# A minibinder for a type III secretion system chaperone

The target is a type III secretion system chaperone from Succinivibrionaceae.

Target sequence: MSVFKKLISELAELSGLPLEIDNKNSCSLESDSLIITLQYRKANNDIVIFAPVTDPDRYSNINESVLRKALELSFNGTGTEGNYLGLFNNDLILSSVINLRELTAEKLAECIFAFKQNASFVRESLASAYEEFPQEEDTERPLENLSLSV

Starting binder sequence: MVRVRYQYINGILLPRPLDLSEEEAEELLRRGELVRVETRRGRVYYVLSRPEDRESVRARFAGLR

Backbone model:
Amino acid sequence: MSVFKKLISELAELSGLPLEIDNKNSCSLESDSLIITLQYRKANNDIVIFAPVTDPDRYSNINESVLRKALELSFNGTGTEGNYLGLFNNDLILSSVINLRELTAEKLAECIFAFKQNASFVRESLASAYEEFPQEEDTERPLENLSLSV
Amino acid sequence: MVRVRYQYINGILLPRPLDLSEEEAEELLRRGELVRVETRRGRVYYVLSRPEDRESVRARFAGLR
């Protein structure tokens, strides 16, 4: 059994969650309305933790205020805590890379918890930035051009 | 009303809250562009996806509550 499969099995036992690895070497969990995914990357021999940090209940599109805030959080060492923000298909994704070397299920659980805490902070910070400076044209333009979502 | 919660794209579940009429949901289900998944604890989600991603979507939700 691969190191990743063993780690996920041990994490499932430790957490009481029914974690299963799919055909993309990934498993997901939901906490505080975040979908957190753990993915094993064979080429790198590491784990990526990632989650979308956009909040579609509070804004429909990423505007300048949200993007500016994302860059500010990324530059400030306390904003993303060394995690990475990236853009994918009109969502901002927070991610982190974890080395498998000497990794235990207990340490992985600590990494997931820390990632969740930062992801929640980033998600709230981005939504607050949108709400301070919403752009009037966003509601018309995004809906008319949102063919990618369906 | 059928409430969509997610859209699945390239291995990533993206939050996409969307309310569909029952007629719209039935059409998307028929085309394979909407997937109804049930977690181990019985929670039901509706997920937008491409028809070819249906099995990947189901596998991803095996671990969700």
């Amino acid at each position: 059994m691969s190191v990743f499969k063993k780690l996920i099995s041990e994490l499932a036992e430790l957490s009481g969650l029914p974690l299963e690895i799919d055909n993309k070497n990934s498993c997901s969990l939901e906490s505080d309305s975040l979908i957190i995914t753990l993915q094993y990357r064979k080429a790198n021999n590491d784990i990526v933790i990632f989650a979308p940090v956009t909040d579609p209940d509070r804004y429909s599109n990423i505007n300048e205020s949200v993007l500016r805030k994302a860059l500010e959080l990324s530059f400030n060492g306390t904003g993303t805590e060394g995690n990475y923000l990236g853009l994918f298909n009109n969502d901002l994704i927070l991610s982190s890379v974890i080395n498998l070397r000497e990794l235990t299920a207990e340490k992985l659980a600590e990494c997931i918890f820390a990632f969740k805490q930062n992801a929640s902070f980033v998600r709230e910070s981005l939504a607050s930035a949108y709400e301070e400076f919403p752009q009037e044209e966003d509601t018309e333009r995004p809906l008319e051009n949102l063919s990618l979502s369906v | 009303m059928v409430r969509v919660r997610y859209q699945y794209i390239n291995g990533i579940l993206l939050p996409r809250p969307l309310d569909l009429s029952e007629e719209e949901a039935e059409e998307l289900l028929r085309r394979g562009e909407l997937v109804r998944v049930e977690t181990r604890r019985g929670r039901v989600y509706y997920v937008l996806s491409r028809p070819e991603d249906r099995e990947s979507v189901r596998a991803r939700f095996a671990g969700l509550r």

All structures and binding effects here are computed estimates that only experiments could confirm.

## The binder's C-terminal region and strands

Trial 1 makes the binder edits R43A and A62F, and predicted binding deteriorates. In the starting design, R43 grazes the target's E30, while A62 rests against its E20. The variant cannot be placed reliably, so lost charge and added bulk are both possible causes. The starting design remains the running best.

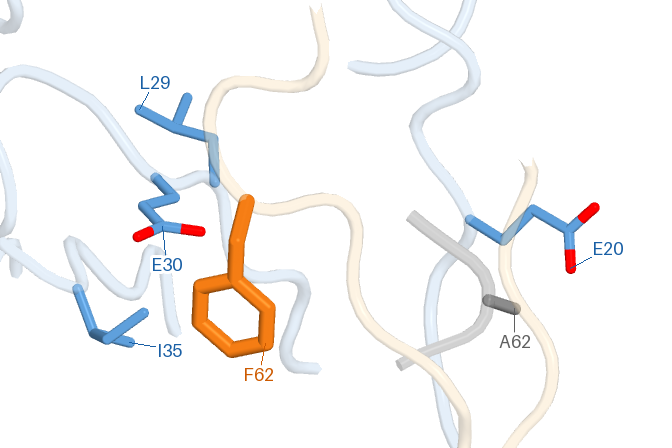
A62F overlaid on the earlier pose near target E20, L29, E30 and I35, with the old side chain gray, the new one orange and target residues blue. Throughout, dashed lines are the polar contacts of just the one model drawn; the description keeps to bonds found in a majority of the models.

In trial 2, scoring I9E with L64V suggests better binding. On the binder's second strand, E9 keeps isoleucine's contact with the target's F88 and adds a hydrogen bond to N89, plausibly suiting a spot where aromatic and polar groups meet. In the tail, V64 touches the target's E30 instead of S28 and L29. Both edits are carried forward, their contributions unresolved.

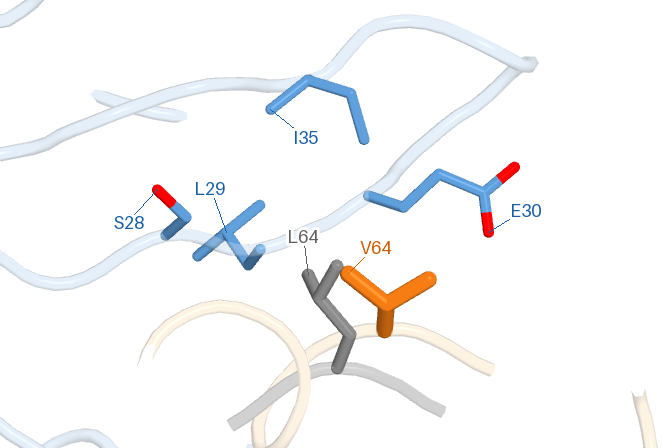
L64V beside target S28, L29, E30 and I35.

Trial 3's P15A and R16F are expected to weaken the complex greatly. P15, on the third strand, lies against the target's P52 and P56, and loop residue R16 forms a salt bridge with its D91. No reliable pose emerges, perhaps because a rigid ring and a charge pair disappear together.

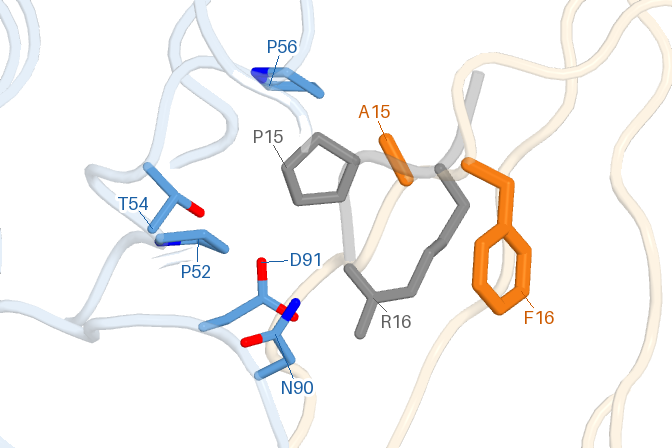
P15A and R16F overlaid on the earlier pose near target P52, P56 and D91.

## The second helix and nearby loops

Trial 4's variant, Y8K with R60M, is predicted to bind much worse. Y8 only brushes the target's D22 and K24, but R60, in the second helix, makes a salt bridge to D22 and a hydrogen bond to S28. Methionine's side chain cannot replace these, which may help explain the uncertain placement.

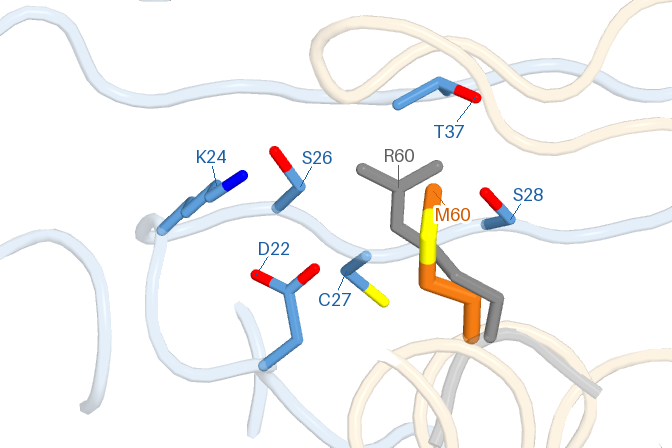
R60M among target D22, S26, C27 and S28.

In trial 5, predicted binding improves after P17A and R60Q. Loop residue A17 still touches the target's P56. Q60 hydrogen-bonds to the target's D22 and S28, suggesting that a neutral polar group can serve here. Elsewhere, binder I12 gains contact with target P52, and E9 loses its hydrogen bond. Both edits join the running best.

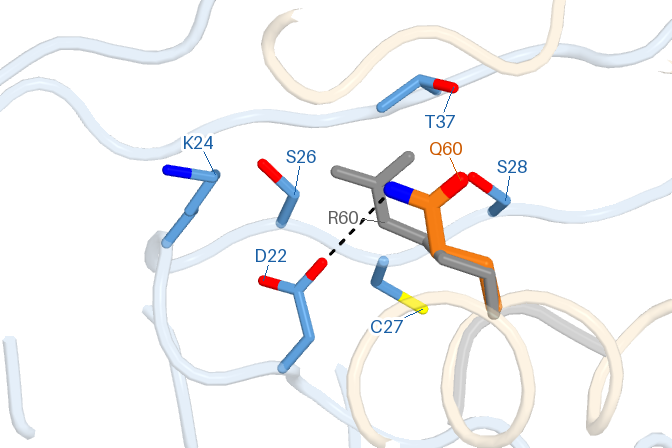
R60Q among target D22, S26, C27 and S28.

Scoring trial 6's R40L and A62W suggests far poorer binding. Loop residue 40 keeps touching the target's P18, while W62 leaves E20 for P18, S28 and L29. Binder G63 loses its backbone hydrogen bond to target E30, and V64 loses contact there too. The large ring may be displacing the tail.

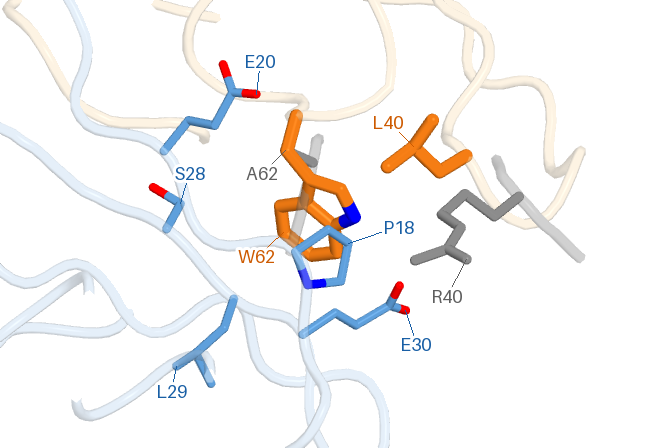
A62W and R40L near target P18, E20, S28 and L29.

Trial 7's R65E is expected to strengthen the complex. The binder's last residue, formerly just within reach of the target's L17 and E30, now settles against L17. No salt bridge appears, and a negative charge near E30 is not an obvious advantage, so the contacts explain little. R65E is carried forward.

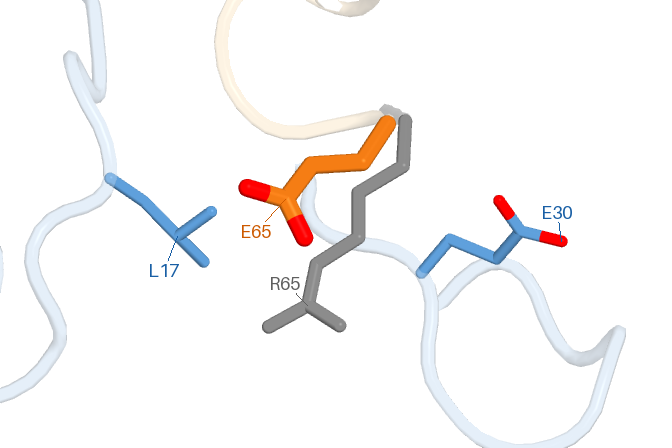
R65E beside target L17 and E30.

Trial 8's variant, R3K with R16L, is predicted to bind much worse. On the first strand, a faint contact with the target's D57 disappears. L16 cannot keep the salt bridge to target D91 and only skims P56, while binder E9 and N10 lose target F88. The arginine may help hold this region in place.

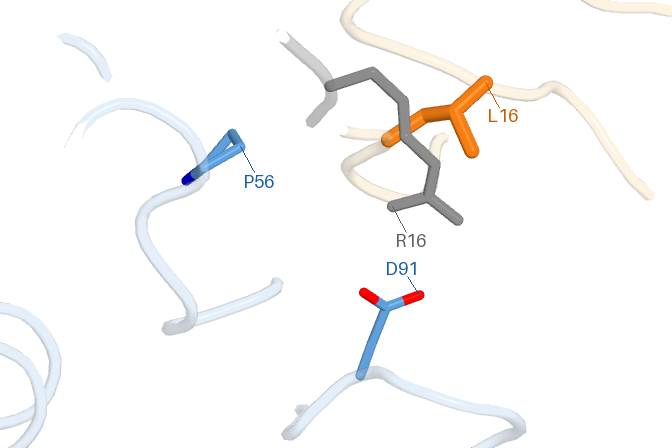
R16L near target P56 and D91.

In trial 9, predicted binding deteriorates sharply after A17V and A59N. V17 reaches the target's D57 as well as P56, and N59, in the second helix, keeps alanine's contact with D22. The contacts show no clear defect, though both sites may have little spare room.

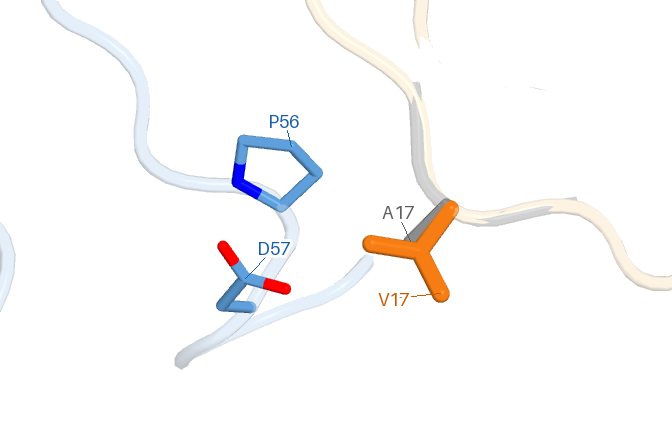
A17V beside target P56 and D57.

Scoring trial 10's S56E and Q60R suggests roughly unchanged binding. In the second helix, E56 keeps serine's hydrogen bond to the target's N23 and adds a salt bridge to K24. R60 regains its salt bridge to target D22 but lacks glutamine's hydrogen bond to S28. The extra charge pairs bring no clear net gain, and the running best stands.

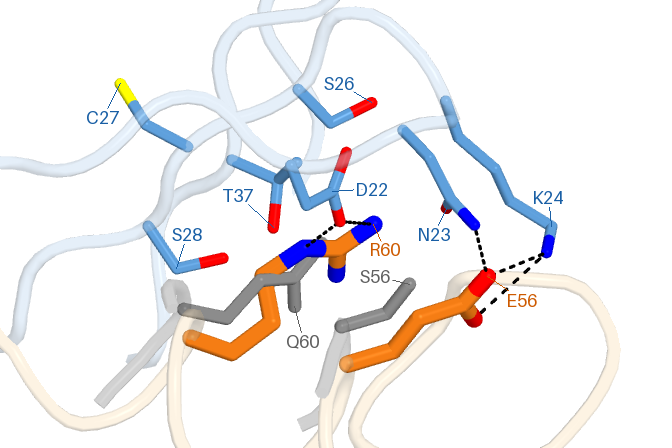
Q60R and S56E near target D22, N23, K24 and S28.

Trial 11's A59L is expected to weaken the complex greatly. Leucine touches the target's E20 as well as D22, but the binder shifts, with Y6 losing target I35 and E9 losing F88. Because this edit stands alone, it is good evidence that a bulky hydrophobic group fits poorly against this acidic loop.

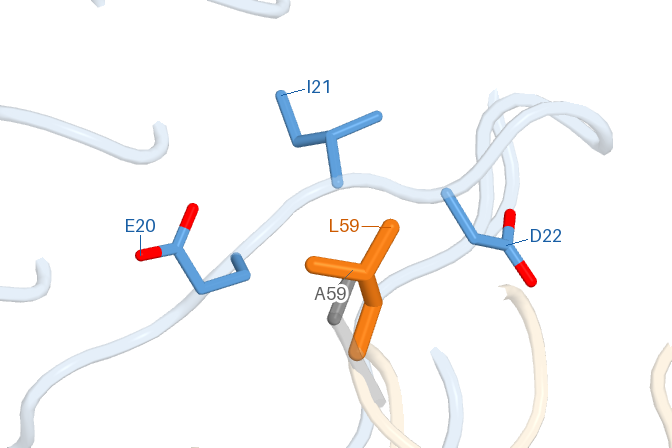
A59L against target E20, I21 and D22.

## The strands facing the target's F50, P52 and F88

Trial 12's variant, L14F with G63L, is predicted to bind much worse. On the third strand, F14 adds the target's P52 and I93 to leucine's contacts with F88 and D91. In the tail, L63 loses glycine's backbone hydrogen bond to target E30. Glycine allows backbone shapes that leucine resists, so the cost could lie there, though crowding by F14 is also possible.

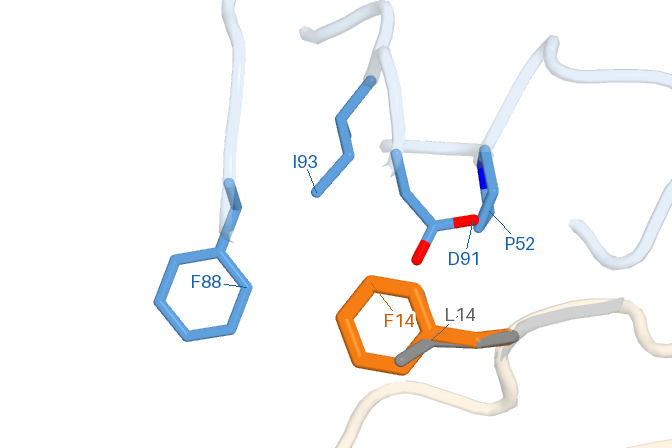
L14F among target P52, F88, D91 and I93.

In trial 13, predicted binding improves after Y8F and L13P. F8 gives up tyrosine's marginal contacts with the target's D22 and K24, while P13 keeps leucine's contact with I35. Binder R5 switches its salt bridge from target D57 to E30, Y6 gains a hydrogen bond to E30, and Q60 loses one to D22. Proline may stiffen the third strand in a useful shape, but neither edit is isolated. Both are carried forward.

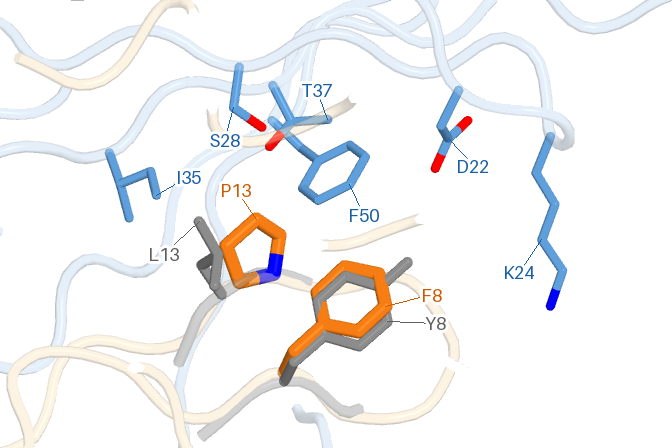
L13P and Y8F with target D22, K24, I35 and F50.

Scoring trial 14's L14K suggests poorer binding. Lysine keeps touching the target's P52 and forms a salt bridge to D91, but loses F88, as does binder E9. Covering that aromatic ring appears to be worth more than another charge pair.

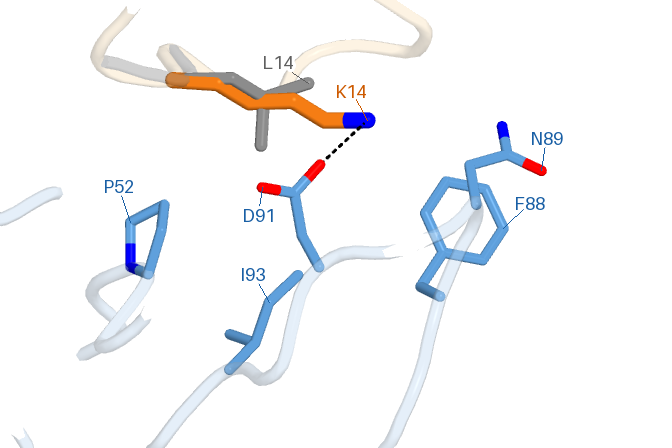
L14K among target P52, F88 and D91.

Trial 15's P15A and A17L are expected to weaken the complex greatly. Both positions contact the target's P56 in the running best, and P15 also meets P52. The variant's placement is uncertain. As in trial 3, losing proline is a suspect, as is extra bulk at position 17.

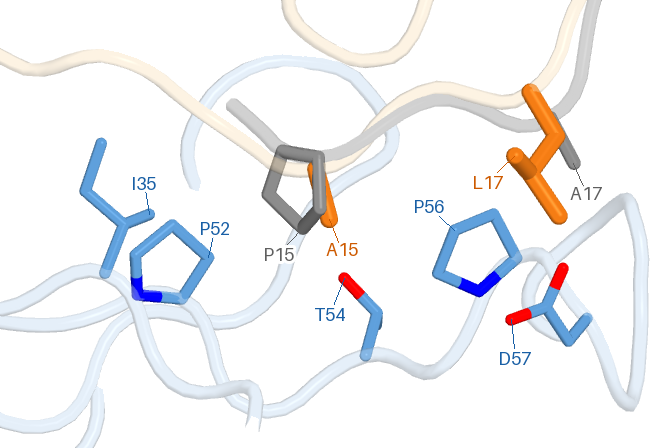
P15A and A17L overlaid on the earlier pose near target P52, P56 and D57.

Trial 16's variant, E9M with I12K, is predicted to bind much worse. E9 touches the target's F88, and I12, on the third strand, lies against F50 and F88. No dependable pose is found. Burying a lysine against these rings would be costly, although E9M may contribute.

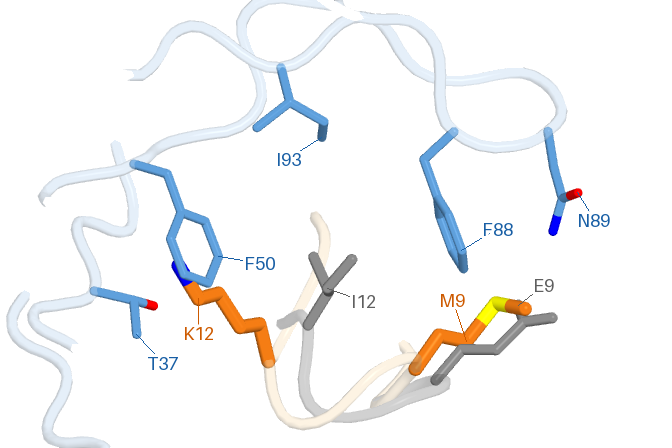
I12K and E9M overlaid on the earlier pose near target F50, F88 and N89.

## The rim around the target's P56 and P18

In trial 17, predicted binding deteriorates sharply after A17Y and A62V. Y17 extends from the target's P56 to D57, and V62 from E20 to P18. Meanwhile, binder Y6 and R43 lose their polar links to target E30. Enlarging these alanines may disturb better contacts elsewhere.

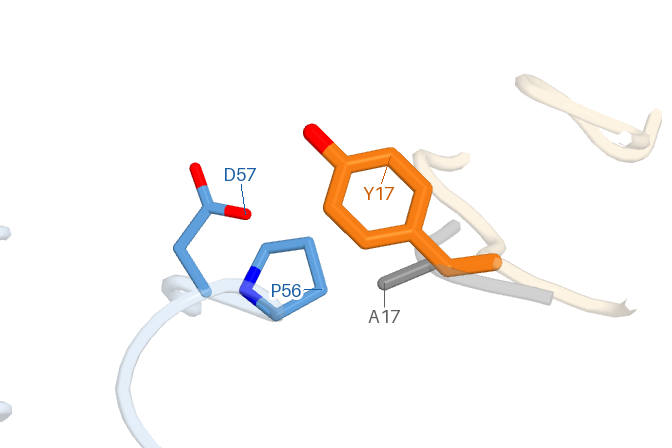
A17Y beside target P56 and D57.

Scoring trial 18's E9Q and P15E suggests far poorer binding. E9Q removes a charge beside the target's F88 with little change in shape. P15E puts a flexible acid where a ring met the target's P52 and P56. That seems the harsher change, but without a trustworthy pose this remains an inference.

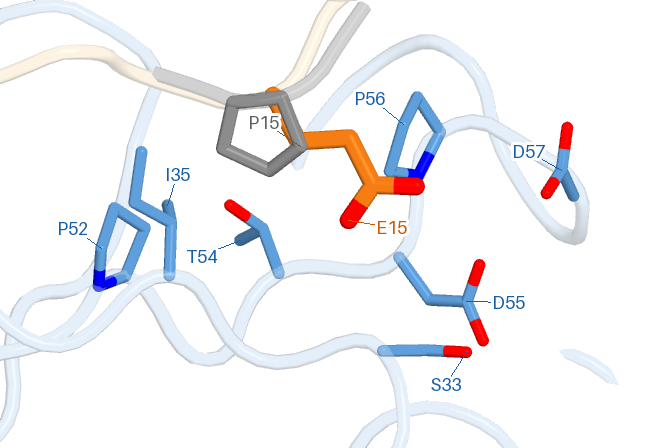
P15E overlaid on the earlier pose near target P52, D55, P56 and D57.

Trial 19's R40K and F61W are expected to weaken the complex greatly. R40 hydrogen-bonds to the backbone of the target's G16 and touches P18, while F61, in the second helix, rests on I35. The variant cannot be placed reliably. Even these conservative edits alter reach and shape, and either could spoil the fit.

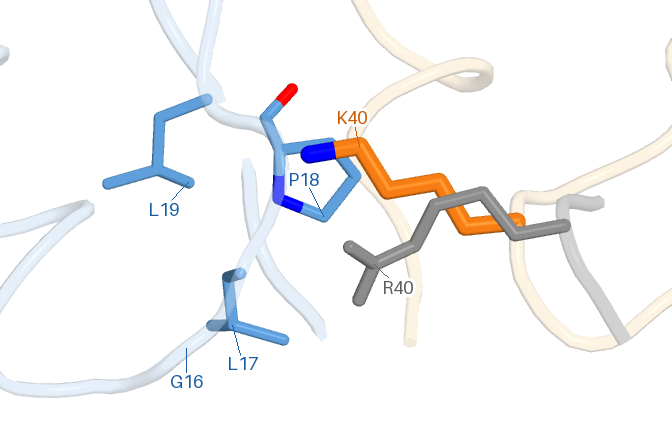
R40K overlaid on the earlier pose near target G16, L17 and P18.

## What the target wants from a binder

The overall best design comes from trial 13 and carries Y8F, E9 in place of I9, L13P, P17A, R60Q, L64V and R65E. It is predicted to bind far better than the starting design, and its interface is modelled with confidence.

Final binder sequence: MVRVRYQFENGIPLPRALDLSEEEAEELLRRGELVRVETRRGRVYYVLSRPEDRESVRAQFAGVE

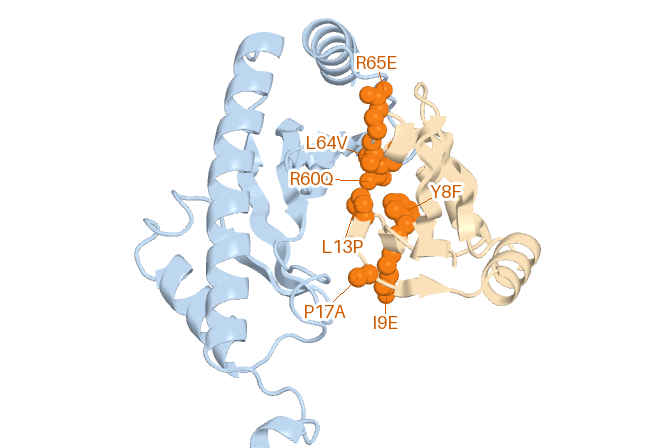
The final complex, with the target pale blue, the binder pale orange and side chains that differ from the start as orange spheres.

The predictions favor nonpolar side chains at binder positions 12 to 15. I12 and L14 cover the target's F88, I12 also meets F50, P13 touches I35, and P15 lies against P52 and P56. Binder Y6, F61 and V64 add further cover for target I35.

Around this core, they favor well-placed polar groups: binder R16 at target D91, R5, Y6 and R43 at E30, R40 at the G16 backbone, and glutamine or possibly arginine at position 60 near D22 and S28. Glutamate at the binder's C-terminus is also favored, for unclear reasons.

The predictions argue against enlarging the binder's alanines at 17, 59 and 62, replacing P15, R16 or G63, and putting lysine at 12 or 14. Only A59L and L14K were tested alone, so the other warnings are less certain. Both show that a new contact can come at the expense of a better one.